# An antibody Fv at the surface of a single-stranded DNA-binding protein

The starting design was an antibody Fv that sat against the strands and adjoining loops of single-stranded DNA-binding protein from Actinomycetes, mainly through its VH domain. The structures and binding effects described here, however plausible, were computed rather than measured.

Target sequence: MTDSTITVRGWLGADVQLRAAAGVPVASFRLACTPRRFNRRTETWSDGLTQWYTVSAWRGLADNCAASLRRGDPVVVHGRLEARTYVNANGVEVLSLEIDALHVGHDLSRGTTVFTRAPRSEPDTAASEAATPEAAA

Starting design: VH: QVQLQESGPGLVKPSQTLSLTCSFSGFSINTIGVIVGWIRQPSGKGLEWLAYIFFDDFKFLNPSLKSRLTISKDTSKNQVSLKITSVTAADTAVYFCARDYQGPLDYWGQGTLVTVSS VL: DIQMTQSTSSLSASVGDRVTITCRASQRIYNFLAWYQQKPGKAVKLLIYYASLLQSGVPSRFSGSGSGTDYTLTISSLQQEDFATYFCQQTLTPPLTFGQGTKLEIK

Numbering runs sequentially along each chain. In VH, CDR-H1 lay against target Arg80, Glu82 and Glu98 to Asp100, CDR-H2 covered target Trp58 and Arg59, and CDR-H3 reached target Arg84. Both VH and VL met the target's turn from Ala20 to Val24.

## The acidic patch and the aromatic contacts

Round 1 combined VH p.Ile32Lys in CDR-H1 with VL p.Thr93Met in CDR-L3 and ranked far lower than the start. VH Ile32 had rested against target Glu82, Glu98, Ile99 and Asp100, while VL Thr93 only grazed the target. The variant could not be placed reliably. Although lysine might seem suited to acidic neighbours, isoleucine's compact nonpolar shape may have mattered more.

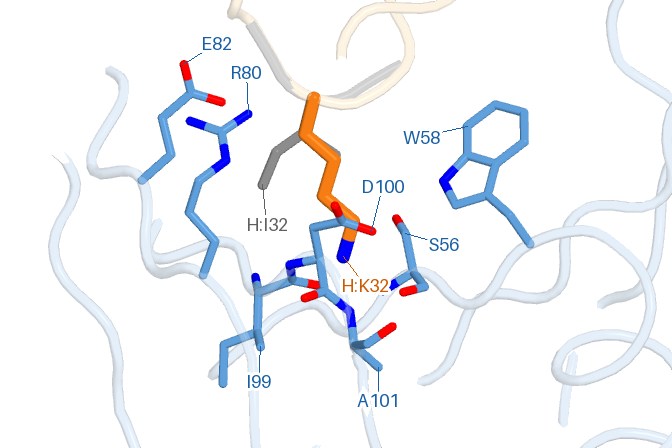
VH p.Ile32Lys is shown near target Glu82, Ile99 and Asp100, with the old side chain gray, the new one orange and target residues blue. Throughout, dashed lines are the polar contacts of just the one model drawn; some don't hold up in repeat predictions, and the text doesn't count them.

In round 2, VH p.Phe55Trp in CDR-H2 and VH p.Asp106Glu in CDR-H3 gave a much poorer predicted binder than the start. VH Phe55 had leaned on target Trp58 and Asp100, whereas VH Asp106 had no stable contact. No dependable pose emerged, but a poor fit of the larger indole seemed the likelier cause.

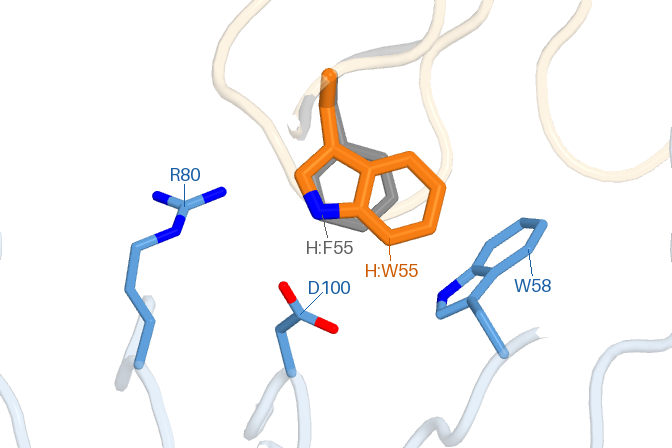
VH p.Phe55Trp is shown beside target Trp58, Arg80 and Asp100.

Round 3 paired VH p.Phe60Gln in CDR-H2 with VL p.Phe32Tyr in CDR-L1 and came out far ahead in the prediction, becoming the current lead. The tyrosine kept phenylalanine's contact with target Ala20 and added a hydrogen bond to its backbone, a natural role for a hydroxyl. At VH 60, packing against target Val24 gave way to glancing contact with the turn. The pose also shifted, and neither replacement could be credited alone.

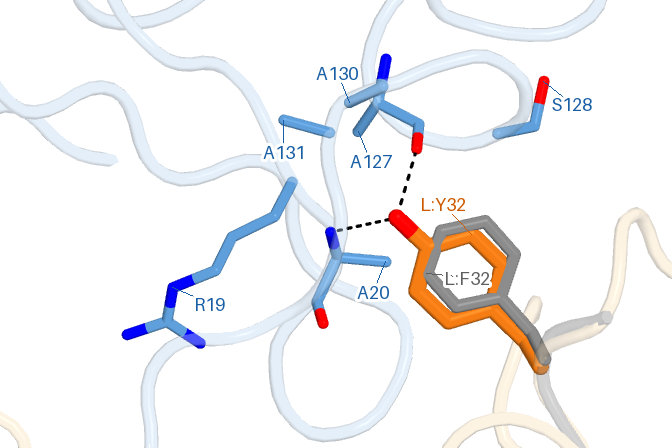
VL p.Phe32Tyr is shown with target Arg19 and Ala20.

## CDR-H1 and CDR-H2 around target Trp58

Round 4, VH p.Ile32Met with VH p.Phe58Leu, was predicted to be strongly deleterious relative to the current lead. It removed the branched side chain at the acidic patch and the CDR-H2 ring lying against target Arg59. Aromatic faces suit arginine's flat, charged group, so either loss could have mattered, but the new contacts were too uncertain to tell.

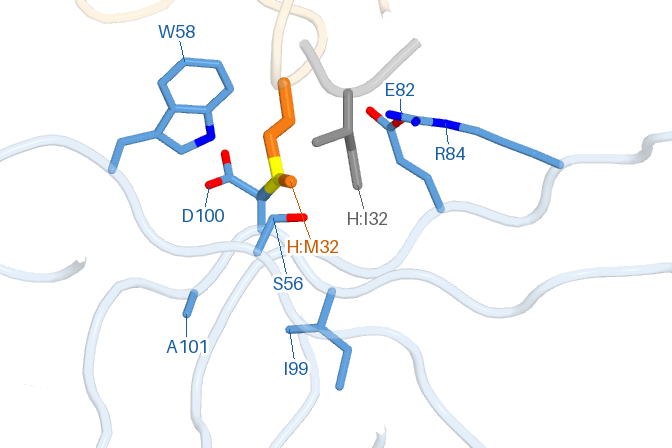
VH p.Ile32Met is shown among target Trp58, Glu82, Ile99 and Asp100.

VH p.Gly33Trp and VH p.Phe58Glu, in round 5, ranked far below the current lead. VH Gly33 in CDR-H1 had just brushed target Trp58, perhaps leaving little room for an indole. Glutamate could in principle have paired with target Arg59 in place of the ring, but no trustworthy pose supported this.

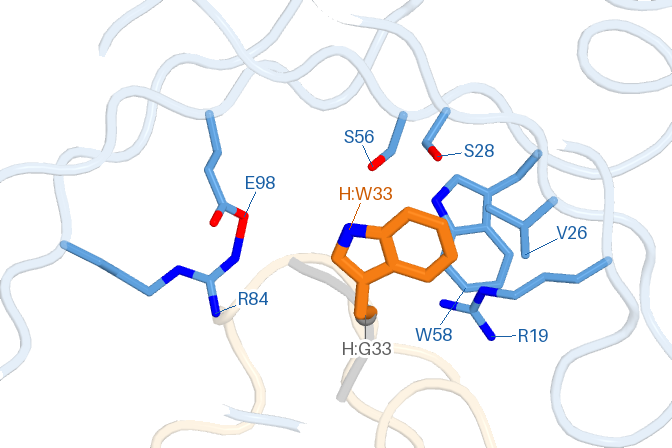
VH p.Gly33Trp is shown near target Arg19, Trp58 and Arg84.

Round 6 introduced VH p.Thr31Tyr and VH p.Phe54Val and came out behind in the prediction. In CDR-H1, threonine had contacted target Glu82 and Arg84, and tyrosine kept only Arg84. In CDR-H2, phenylalanine had bridged target Val24 and Trp58, whereas the shorter valine scarcely reached Trp58 and Arg59. New contacts with the turn from VH Ile35 and Tyr52, including a hydrogen bond, apparently did not compensate.

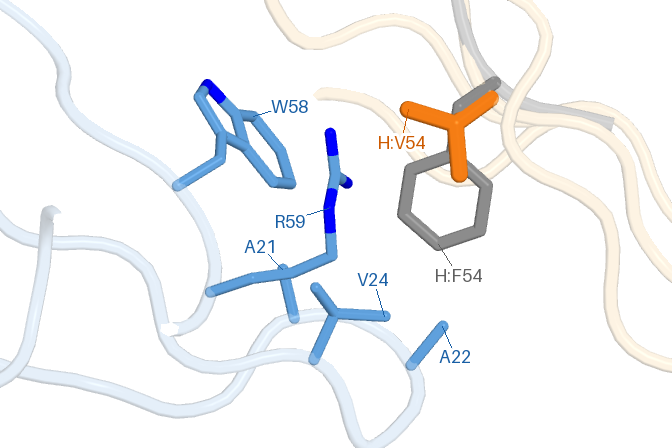
VH p.Phe54Val is shown with target Val24, Trp58 and Arg59.

With VH p.Ile32Phe and VL p.Thr91Glu, round 7 yielded a poorer predicted binder than the current lead. Phenylalanine extended the packing to target Arg80 and Leu81, but the pose moved, and the backbone hydrogen bonds from VH 32 to target Glu82 and from VH Asn30 to target Arg80 disappeared. VL 91 in CDR-L3 kept its backbone bond to target Gly23, which suggested that the cost lay in CDR-H1.

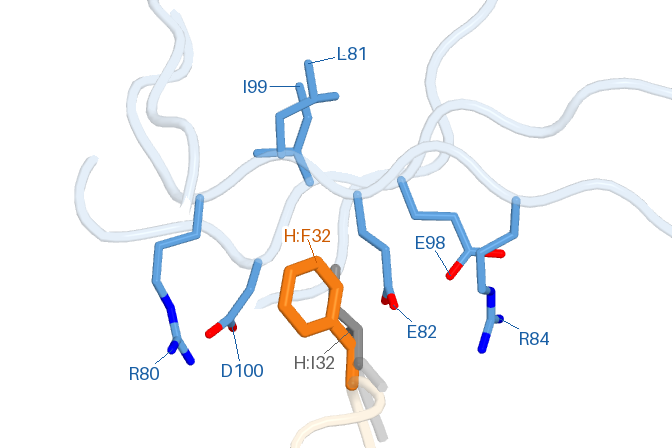
VH p.Ile32Phe is shown against target Arg80 to Glu82 and Glu98 to Asp100.

Round 8 joined VH p.Gly33Val to VH p.Phe54Leu and ranked far lower. It added bulk at a glycine next to target Trp58 and removed the ring spanning target Val24 and Trp58. Without a reliable placement, crowding and lost aromatic packing remained possible explanations only.

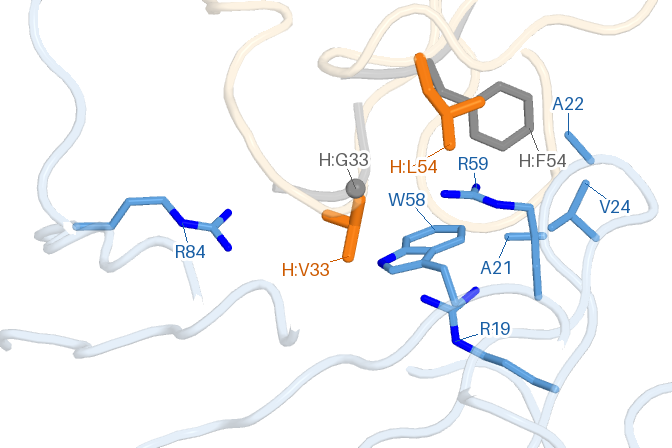
VH p.Phe54Leu and VH p.Gly33Val are shown near target Ala22, Val24 and Trp58.

## CDR-H3, the strand face and the alanine-rich turn

In round 9, VH p.Thr31Ser with VH p.Gln102Trp was predicted to be beneficial, and both entered the current lead. The CDR-H3 glutamine had only skimmed target Arg84. Tryptophan instead spread across target Arg19, Val26, Ser56 and Trp58, with a backbone hydrogen bond to Arg19. Serine traded threonine's packing for a hydrogen bond to target Glu82, and in the shifted pose VH Phe54 and VH Asp100 met target Ala22. The broad indole plausibly suited this strand face, although its contribution was not isolated.

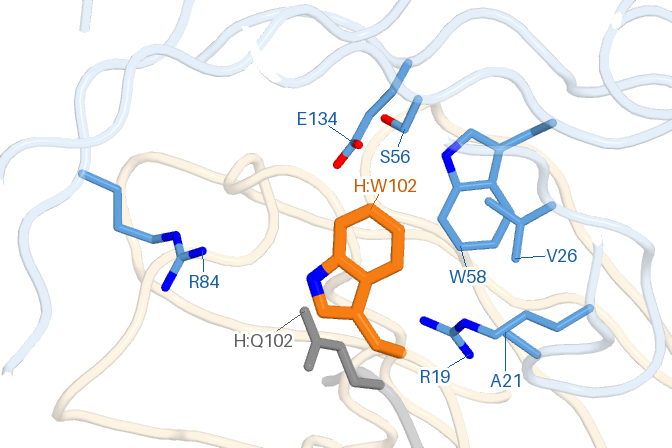
VH p.Gln102Trp is shown with target Arg19, Val26, Ser56 and Trp58.

Round 10, VH p.Ser31Lys plus VL p.Leu96Asn, fell far behind the new lead in the prediction. Lysine lost serine's hydrogen bond to target Glu82 and formed no salt bridge. In CDR-L3, polar asparagine hardly reached the nonpolar target Ala22 on which leucine had rested. As the pose moved, VH Phe54 and VH Asp100 also left Ala22, and VH Trp102 lost its bond to target Arg19.

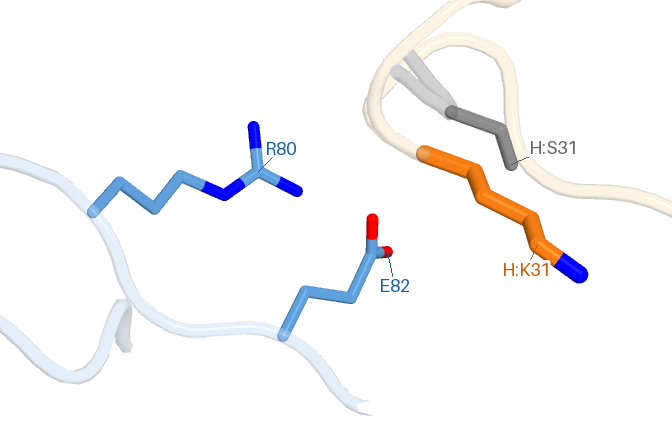
VH p.Ser31Lys is shown beside target Arg80 and Glu82.

The round 11 replacements, VH p.Tyr52Phe in CDR-H2 and VH p.Asp100Glu in CDR-H3, were together predicted to be roughly neutral and were not retained. Both positions stayed against target Ala22, suggesting that the tyrosine hydroxyl was dispensable. Glutamate added a hydrogen bond to that alanine's backbone, without evident net gain.

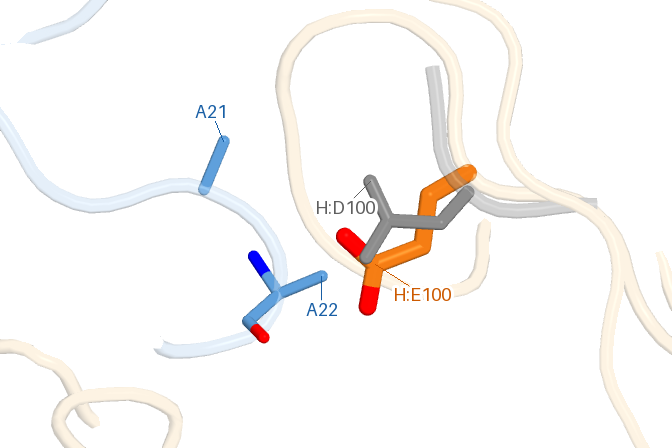
VH p.Asp100Glu is shown next to target Ala21 and Ala22.

Round 12 combined VH p.Phe54Trp with VL p.Pro94Tyr and produced a far poorer predicted binder. VH Phe54 had fitted among target Ala22, Val24 and Trp58, and VL Pro94 in CDR-L3 had lain against target Gly23. The variant's position was unresolved. Larger rings may have crowded the turn, or losing proline may have loosened the binder loop.

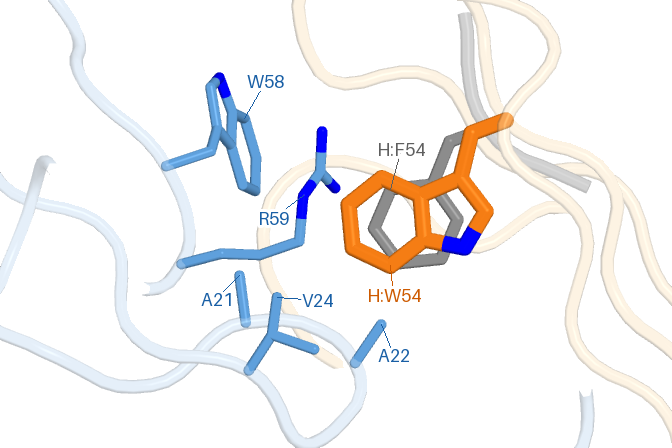
VH p.Phe54Trp is shown among target Ala22, Val24 and Trp58.

VH p.Ile35Val and VH p.Gln60Leu ranked higher in round 13 and were carried forward. In CDR-H1, valine settled against target Ala22, which isoleucine had only grazed. Leucine, like glutamine before it, made little contact with the turn, and VL Leu96 lost its packing on target Ala22. These small changes did not clearly explain the gain.

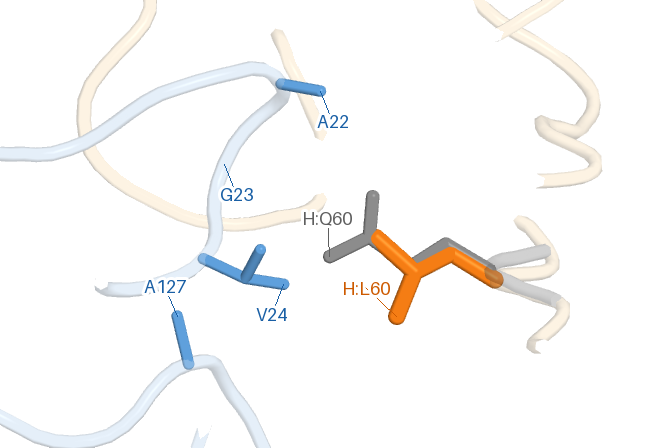
VH p.Gln60Leu is shown near target Ala22, Gly23 and Val24.

Round 14 tested VH p.Ile32Asn with VH p.Trp102Tyr and ranked below the current lead. Asparagine kept the backbone bond to target Glu82 but lost contact with target Glu98. Tyrosine preserved the interactions with target Arg19 and Trp58 and hydrogen-bonded to target Ser56 instead of packing there. The pose shifted, and VH Tyr101 gained a hydrogen bond to target Arg84. The added bonds seemingly did not offset the reduced nonpolar surface.

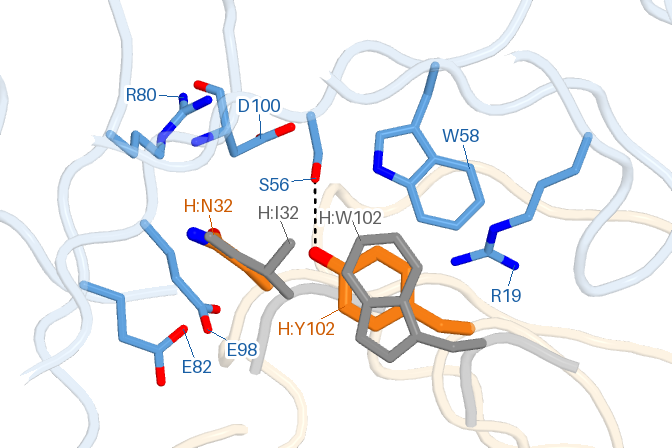
VH p.Ile32Asn and VH p.Trp102Tyr are shown with target Arg19, Ser56, Trp58, Glu82 and Glu98.

## The interface as a whole

The best design overall came from round 13. It carried VH p.Thr31Ser, p.Ile35Val, p.Phe60Leu and p.Gln102Trp, together with VL p.Phe32Tyr. It ranked far higher than the start, and its interface was modelled with confidence.

Final design: VH: QVQLQESGPGLVKPSQTLSLTCSFSGFSINSIGVVVGWIRQPSGKGLEWLAYIFFDDFKLLNPSLKSRLTISKDTSKNQVSLKITSVTAADTAVYFCARDYWGPLDYWGQGTLVTVSS VL: DIQMTQSTSSLSASVGDRVTITCRASQRIYNYLAWYQQKPGKAVKLLIYYASLLQSGVPSRFSGSGSGTDYTLTISSLQQEDFATYFCQQTLTPPLTFGQGTKLEIK

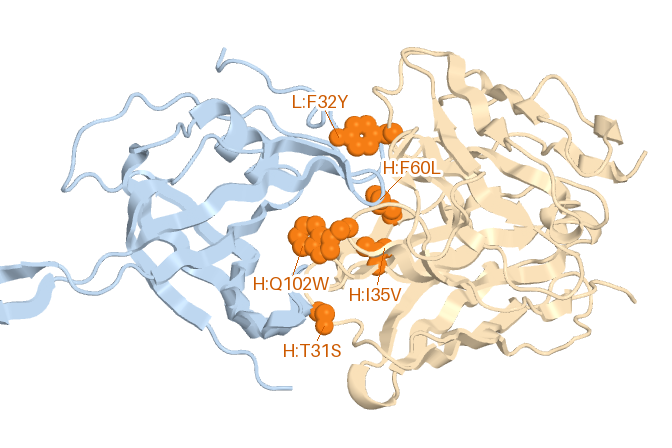
The whole final complex is shown with the target pale blue, the binder pale orange and side chains that differ from the start as orange spheres.

Because replacements came in pairs, preferences at single positions remained inferences. On the strand face, the predictions favored broad aromatic cover: tryptophan at VH 102 over target Arg19 and Trp58, and phenylalanines at VH 54, 55 and 58 around target Trp58 and Arg59, beside the unvaried salt bridge from VH Asp56. At the acidic patch, they favored a small hydroxyl side chain at VH 31 and isoleucine at VH 32. Around the turn, they favored tyrosine at VL 32, bonded to the target backbone, and modest nonpolar residues at VH 35, VH 60, VL 94 and VL 96.

The predictions argued against lysine at VH 31 or 32 despite the nearby acids, against adding bulk at VH Gly33, and against either shrinking or enlarging VH Phe54. Close shape fit with intact backbone hydrogen bonds appeared to matter more than matching the target's charges.